The target was a CheW-like domain-containing protein from Pseudomonadota.

Target sequence: MIRLVLLKVDGQTYALHLEAVDRILRMVEVTPLPGAPDVVEGVVNIQGEVVPVVSIRRRLGLTHRAVGVSDSLVVARARTRRLAIIAESVLGVVERPADAVVSTSDIARGIQHIEGVLKTSDGLVLIHDLDRFFSPEEEQSLDLALERG

Starting antibody Fv, numbered sequentially along each chain: VH: EVQLQESGPSLVKPSQTLSLTCSVTGDSITNDYWSWIRKFPGNKLEYMGYIFLSDMPIYHPSLKSRISITRDTSKNQYYLQLNSVTTEDTATYYCARGASEYWGQGTSVTVSS VL: DIVLTQSPATLSVTPGDSVSLSCRASQSIYKELHWYQQKSHESPRLLIKYASTLESGIPSRFSGSGSGTDFTLSINSVETEDFGMYFCQQSEDVLSTFGGGTKLEIK

Folding the sequences together gives this model.
């Protein structure tokens, strides 16, 4: 059994594993981080920790949209670091048996950060793998930018 | 080993606020989502809403204007507040973990003058 | 708003009979349907999850079937301990809903 947090981004529903999410916060002003990868909006301070803010919209190559004051900031853990993800809204949590997920090995190999797809009554939901959110090059650029900031 | 226990008043007057506590043992309330469910006279069940993570509640639309679900992680407790109650809020109230795998014993609440 | 309609509302049987309880969803919920038993003065007990998976500790005389909109809970050879209320619940949506229940009572 898996538990998924459903997020709305650009009218589409995406998912993260509930166990990977630390908190959901109201959007706050993001401090720019020079030298960071394009998918990084900047950084925020969360209880003394500098956390990179990333955009699913930019990762997917969707049209640019200014971050709204009513957006949510989803703080989550990846293997290498904590991230904050911008979402238009958080819909809630669903539970599914693991075999309800169609893995990326069964559908498409060109989507590196997608763990799998869940079919729902409202359409397909992409489950994001935060451990694979960044390319190796993006990880290096982010590390360098954080060291200088 | 997860156990949930409801506590609070058994009688509330109309127009007052119903306040209930769920005490959780055997698991941390930070690890899952935690629900309030009620059973009306006549055996109808209503899923009122839940809270997950630090303070992200999800509410049934019909209750959204008067319900609040909150938590206190230091006490491992979460709470229901239902404002402006009427006799139609008379029910047995349950706390539950997840999609309702684990239920508390329930607490009977009567709304009456 | 996914409505679950349970039928019949009441089912009167003699111990040893086999019975089927129906739950119908207003839209497809795939296999995201769960069955609960509730006896007088007790909390609901999960019997079947995801339409057909028997919960640990539940007698094998209970079984579930269906997908999409039509679901069935079957009890093979009803025992005296089986009398009580039975509810279905959908978890396809972020907010669950319950059926109206079926009362299983002794004839």
């Amino acid at each position: 059994m898996i538990r998924l947090v459903l997020l709305k981004v650009d009218g589409q529903t995406y998912a993260l594993h509930l166990e990977a999410v630390d908190r959901i916060l109201r959007m706050v002003e993001v401090t720019p981080l020079p030298g960071a990868p394009d998918v990084v909006e900047g950084v925020v301070n969360i209880q003394g920790e500098v956390v990179p803010v990333v955009s699913i919209r930019r990762r997917l190559g969707l049209t640019h949209r200014a971050v709204g004051v009513s957006d949510s900031l989803v703080v989550a853990r990846a293997r290498t670091r904590r991230l904050a993800i911008i979402a238009e809204s958080v819909l809630g949590v669903v539970e599914r048996p693991a075999d309800a997920v169609v893995s990326t090995s069964d559908i498409a190999r060109g989507i590196q950060h997608i763990e799998g797809v869940l079919k729902t009554s409202d359409g397909l939901v992409l489950i994001h793998d935060l451990d694979r959110f960044f390319s190796p090059e993006e990880e290096q650029s982010l590390d360098l930018a954080l060291e200088r900031g | 080993e997860v156990q949930l226990q409801e506590s609070g008043p058994s009688l509330v007057k109309p127009s007052q606020t119903l306040s209930l506590t769920c005490s959780v043992t055997g698991d941390s309330i930070t690890n899952d989502y935690w629900s309030w469910i009620r059973k009306f006279p006549g055996n109808k069940l209503e899923y009122m809403g839940y809270i997950f993570l630090s303070d992200m509640p999800i509410y049934h639309p019909s209750l959204k204007s008067r319900i609040s679900i909150t938590r206190d992680t230091s006490k491992n407790q979460y709470y229901l507040q239902l404002n402006s109650v009427t006799t139609e809020d008379t029910a047995t109230y349950y706390c539950a973990r997840g999609a309702s795998e684990y239920w508390g014993q329930g607490t009977s609440v009567t709304v009456s003058s | 708003d996914i409505v679950l309609t349970q039928s019949p509302a009441t089912l009167s049987v003699t111990p040893g009979d086999s019975v089927s309880l129906s739950c119908r969803a207003s839209q497809s919920i795939y296999k995201e349907l769960h069955w609960y038993q509730q006896k007088s003065h007790e909390s609901p007990r999960l019997l079947i999850k995801y339409a057909s998976t028997l919960e640990s500790g539940i007698p094998s005389r209970f079984s579930g079937s269906g997908s999409g909109t039509d679901f069935t809970l079957s009890i093979n050879s009803v025992e005296t301990e089986d009398f009580g209320m039975y509810f279905c619940q959908q978890s396809e949506d972020v907010l669950s809903t319950f059926g109206g229940g079926t009362k299983l009572e002794i004839k």

All structures and effects on binding were computed, and none has been tested experimentally.

The first mutant carried heavy L53A in CDR-H2, where the leucine lay against target L18, V21, R23 and I24. It was superior by the score and became the parent. Alanine retained R23 and I24, while heavy F52 now reached L18, suggesting that the smaller side chain let its aromatic neighbour settle in.

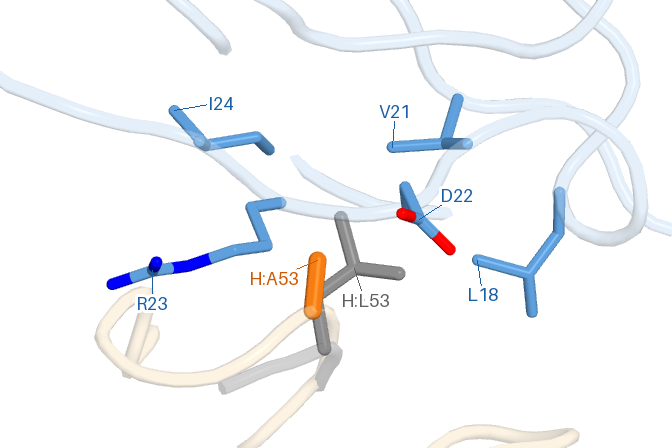
Heavy L53A near target L18 and V21 to I24, with the old side chain gray, the new one orange and target residues blue. In every panel, a dashed line is a polar contact in that particular model; a bond that most other predictions lack is treated as absent in the text.

Heavy A99Y replaced a CDR-H3 alanine whose backbone hydrogen-bonded to target E95. The mutation was predicted to be harmless but was not retained. Tyrosine packed against E95 without that bond, perhaps an even exchange.

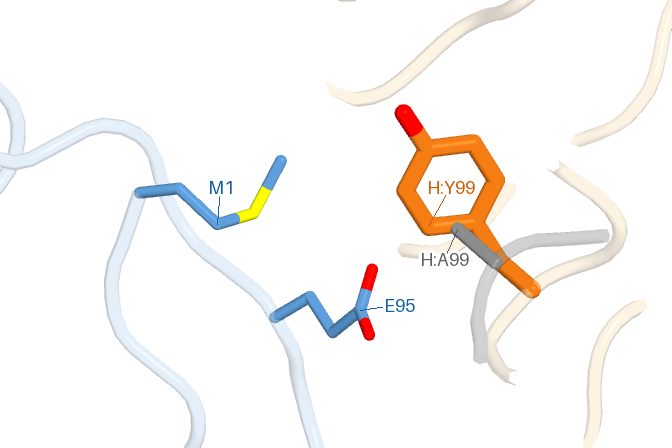
Heavy A99Y with target M1 and E95.

Heavy Y33R+M56I altered two loops. In CDR-H1, Y33 touched target R3, V93 and E95 and hydrogen-bonded to E95; in CDR-H2, M56 covered I24 and V90. The modelled interaction became much weaker. The antibody adopted another pose, with R33 on target L124 and I56 on I114. Arginine may have been unwelcome near target R3, although neither mutation was tested alone.

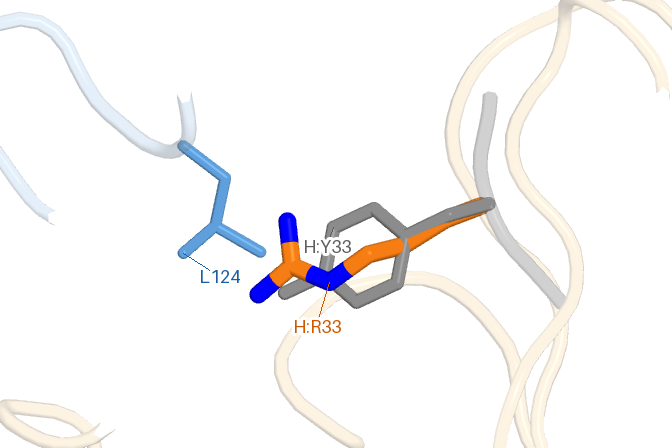
Heavy Y33R by target L124, with the parent laid onto the new pose.

Heavy Y33F+F52T removed the hydroxyl that bonded to target E95, along with the CDR-H2 ring resting on V5, L18, I24, V90, G92 and V93. This mutant was far inferior by the score, and no reliable pose emerged. Threonine was probably too small and polar for that hydrophobic patch, though the pair did not separate the two effects.

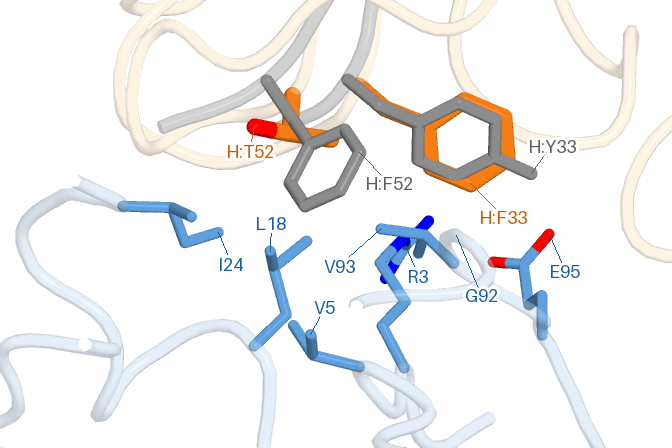
Heavy Y33F+F52T with target R3, V5, L18, I24, V93 and E95.

Light E32N+S91I involved two neighbours of target R96: E32 in CDR-L1 packed against it and formed a salt bridge, and S91 in CDR-L3 bound it through the backbone. The pair was predicted to be helpful and was carried into the parent. N32 kept the packing without the salt bridge, and I91 kept the backbone bond. Heavy S54 gained contact with target R23, while light Y50 left M1. These shifts did not clearly explain the gain, but light E92 may already have satisfied the charge of R96.

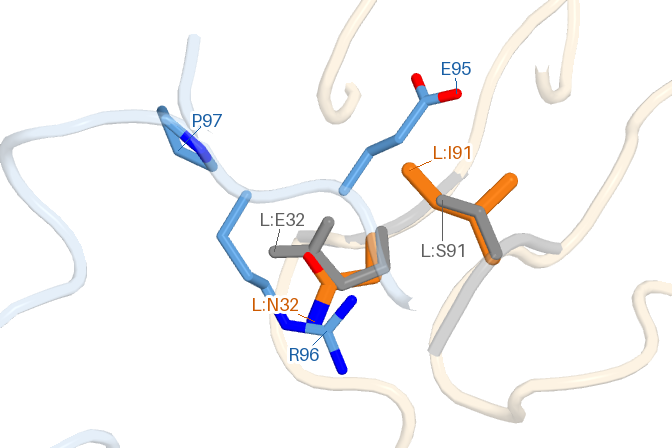
Light E32N+S91I beside target E95, R96 and P97.

Heavy A99S added a hydroxyl beside the backbone bond to target E95. The score barely distinguished it from the parent, which was kept. Serine made an additional hydrogen bond to E95, possibly offset by the loss of heavy Y33 packing and a heavy E101 salt bridge at target R3.

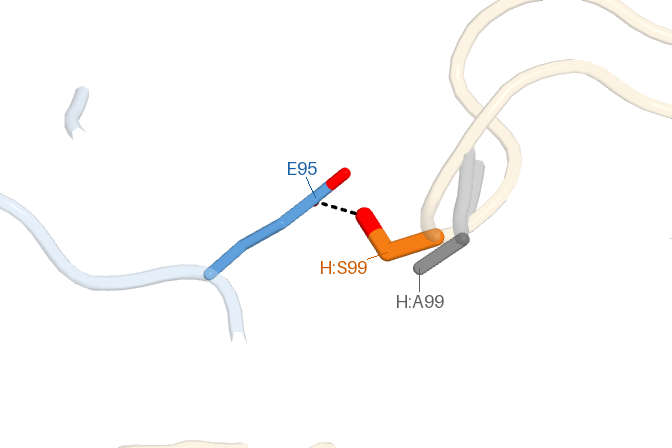
Heavy A99S next to target E95.

Light S28A changed a CDR-L1 serine that only grazed target S121. It was predicted to be harmless and was left out. Alanine was equally peripheral, and the loss of contacts from heavy S54 to target R23 and heavy E101 to R3 had little apparent cost.

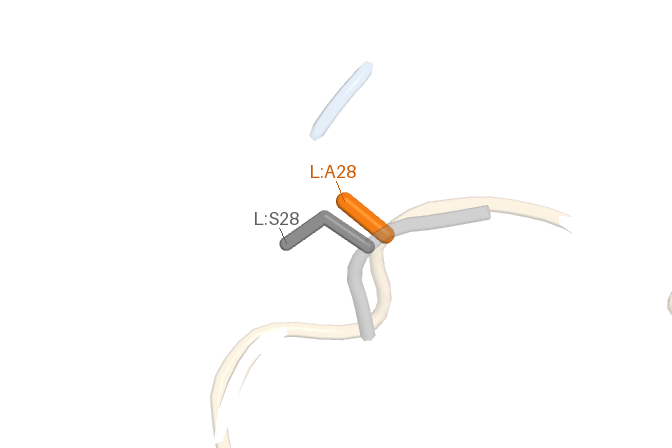
Light S28A, with no target residue near enough to draw.

In heavy G98Q+A99V, the glycine lay just within reach of target E95 and the alanine supplied the backbone bond. The modelled interaction held steady, so the parent stood. Q98 remained marginal, and V99 packed on E95 instead of bonding. Heavy Y33 lost target R3 and heavy F52 lost L18, perhaps balanced by heavy R97 moving away from the like-charged R3.

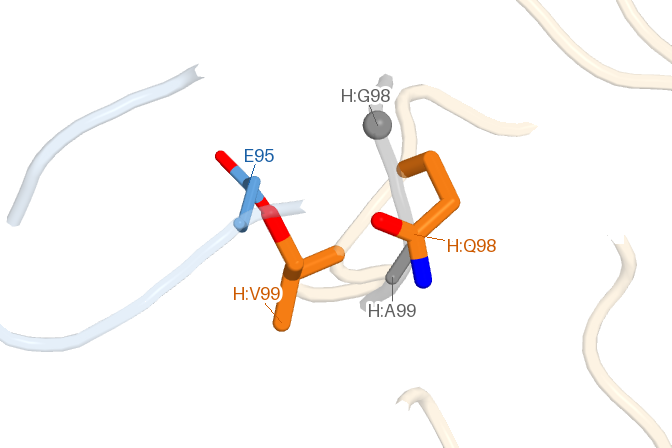
Heavy G98Q+A99V near target E95.

Heavy Y33L+S54G removed the tyrosine over target R3, V93 and E95, and a CDR-H2 serine that touched R23 and hydrogen-bonded to the D22 backbone. The mutant was level with the parent by the score and was set aside. Leucine held only V93, and glycine scarcely reached D22, so both lost hydrogen bonds appeared dispensable.

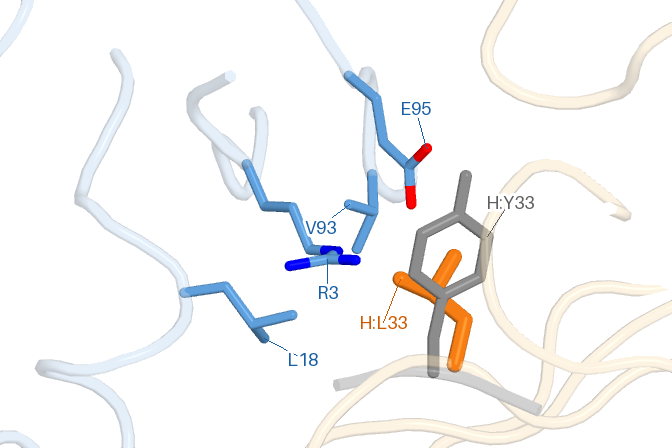
Heavy Y33L with target R3, L18, V93 and E95.

Heavy D32N+light I91V changed a CDR-H1 aspartate salt-bridged to target R3 and the isoleucine whose backbone bound R96. The combination was predicted to be harmless, without displacing the parent. N32 packed on and hydrogen-bonded to R3, V91 preserved the backbone bond, and light Y50 gained a bond to the E95 backbone. A neutral polar partner seemed sufficient for R3.

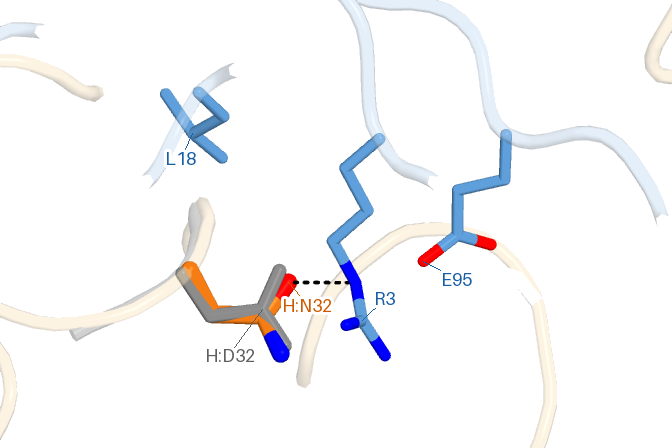
Heavy D32N near target R3, L18 and E95.

Heavy Y33H+Y50D replaced the tyrosine spanning target R3, V93 and E95, and the CDR-H2 tyrosine that packed on V93 and hydrogen-bonded to its backbone. The prediction was strongly harmful. Histidine touched only V93, and aspartate made no consistent contact. Because the similarly reduced contacts of L33 had been tolerated, losing Y50 was the likelier cause.

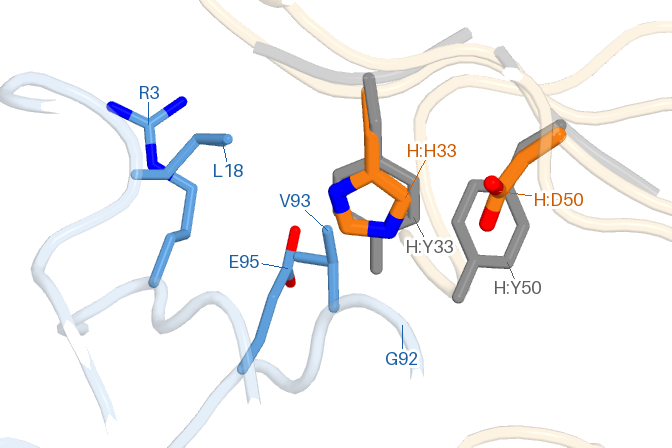
Heavy Y33H+Y50D with target R3, L18, G92, V93 and E95.

Heavy Y50T+G98D changed that same partner of target V93 and the glycine skirting E95. Here the modelled interaction weakened sharply, and the antibody could not be placed with confidence. Threonine was probably too short to reach the V93 backbone, and aspartate may have repelled E95.

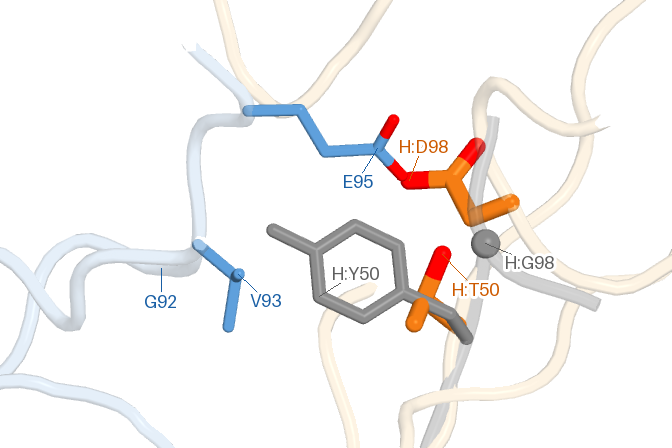
Heavy Y50T+G98D laid onto the parent's pose, by target G92, V93 and E95.

Heavy A99L again enlarged the alanine whose backbone bound target E95. It was comparable by the score and was not adopted. Leucine kept the bond and added packing on E95. As with tyrosine, serine and valine, side-chain identity here seemed to matter little.

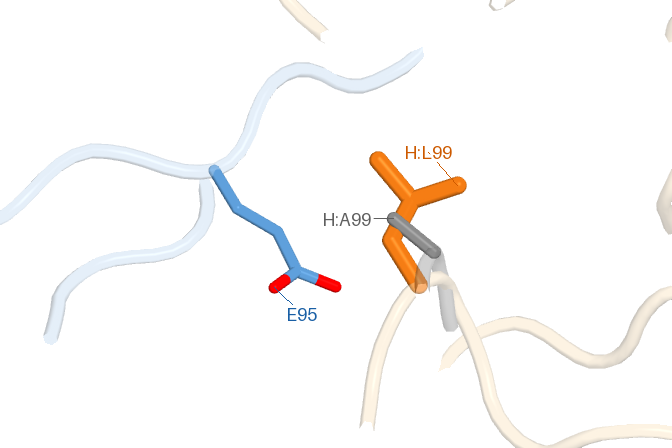
Heavy A99L beside target E95.

Heavy F52M+light I91E exchanged the ring on target V5, L18, I24, G92 and V93, and the isoleucine backbone-bonded to R96. The mutant proved far inferior by the score. Methionine retained only L18 and V93, and heavy A53 lost I24. E91 kept the backbone bond but brought a negative charge close to target E95. Poorer packing, repulsion or both could have been responsible.

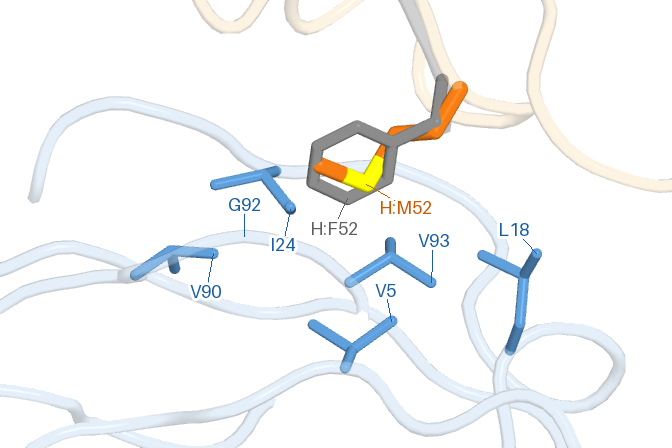
Heavy F52M with target V5, L18, I24, V90, G92 and V93.

Heavy M56F+P57T altered adjacent CDR-H2 residues, a methionine on target I24 and V90 and a proline without lasting target contact. The modelled interaction grew stronger, and this mutant became the parent. Phenylalanine covered the same residues, while threonine stayed off the target. A rigid ring may have fitted these aliphatic side chains better, or removing proline may have relaxed the loop.

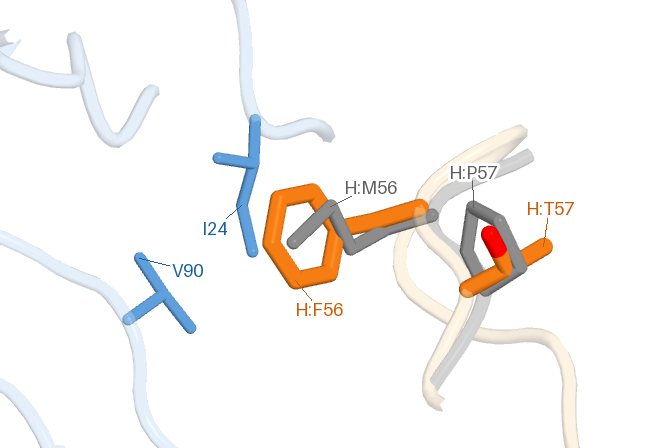
Heavy M56F+P57T near target I24 and V90.

Heavy Y33F+S54N changed the residues hydrogen-bonded to target E95 and the D22 backbone, respectively. The pair was predicted to be harmless and was not kept. Both bonds disappeared, but F33 packed on R3, L18, V93 and E95, N54 stayed on R23, and light I91 reached E95. This tolerance pointed to F52T as the likelier problem in heavy Y33F+F52T.

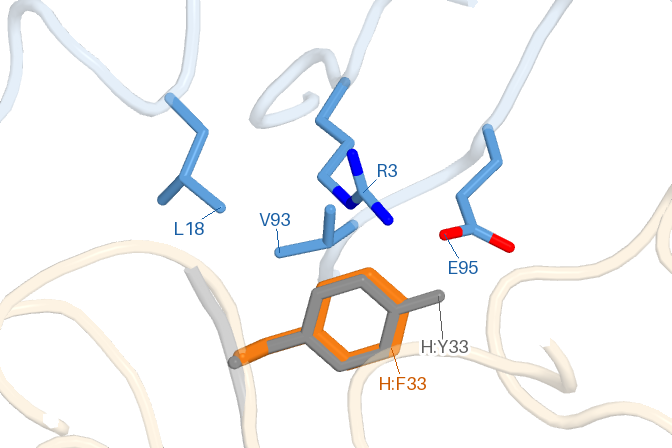
Heavy Y33F with target R3, L18, V93 and E95.

Heavy Y33W enlarged the ring over target R3, V93 and E95. The modelled interaction was essentially unchanged, and tyrosine was retained. Tryptophan added L18 but made no hydrogen bond to E95. Light Y50 gained bonds to E95, while heavy A99 lost its own and light Y30 stopped packing on S121, changes that apparently cancelled.

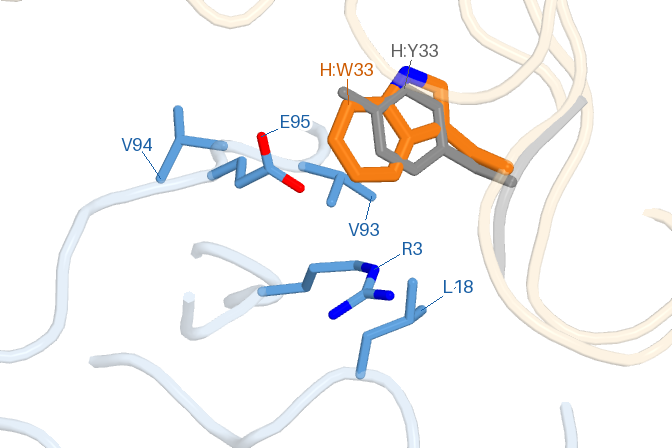
Heavy Y33W with target R3, L18, V93, V94 and E95.

The best design combined heavy L53A+M56F+P57T with light E32N+S91I. It was far superior to the start by the score, and its interface was predicted with confidence.

Final sequence: VH: EVQLQESGPSLVKPSQTLSLTCSVTGDSITNDYWSWIRKFPGNKLEYMGYIFASDFTIYHPSLKSRISITRDTSKNQYYLQLNSVTTEDTATYYCARGASEYWGQGTSVTVSS VL: DIVLTQSPATLSVTPGDSVSLSCRASQSIYKNLHWYQQKSHESPRLLIKYASTLESGIPSRFSGSGSGTDFTLSINSVETEDFGMYFCQQIEDVLSTFGGGTKLEIK

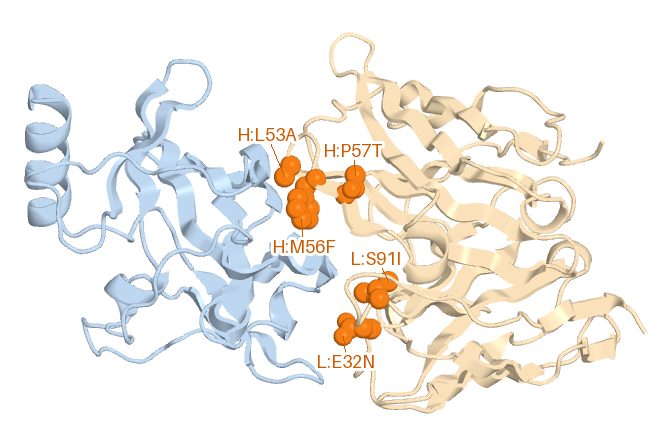
The final complex, with the target pale blue, the antibody pale orange and mutated side chains as orange spheres.

Overall, the predictions favored aromatic cover of the target's hydrophobic strand surface: heavy F52 on V5, L18, I24, G92 and V93, heavy Y50 on V93 and its backbone, and heavy F56 on I24 and V90, with a small residue at heavy 53. Every mutant that replaced heavy Y50 or F52 was predicted to bind much more weakly, although each carried a second mutation. Heavy 33 accepted aromatic side chains or leucine, and heavy 54 and 99 were permissive.

Around this core, target R3 accepted aspartate or asparagine at heavy 32. Target R96 was held by light E92 and the backbone of light 91, with a neutral amide at light 32 and a branched hydrophobic residue at light 91 favored as a pair. Light Y30 on T120 and S121 and light V94 on L91 and G92 persisted but were never varied. The predictions argued against shrinking the central rings and, less certainly, against arginine near target R3 or additional acidic residues near E95.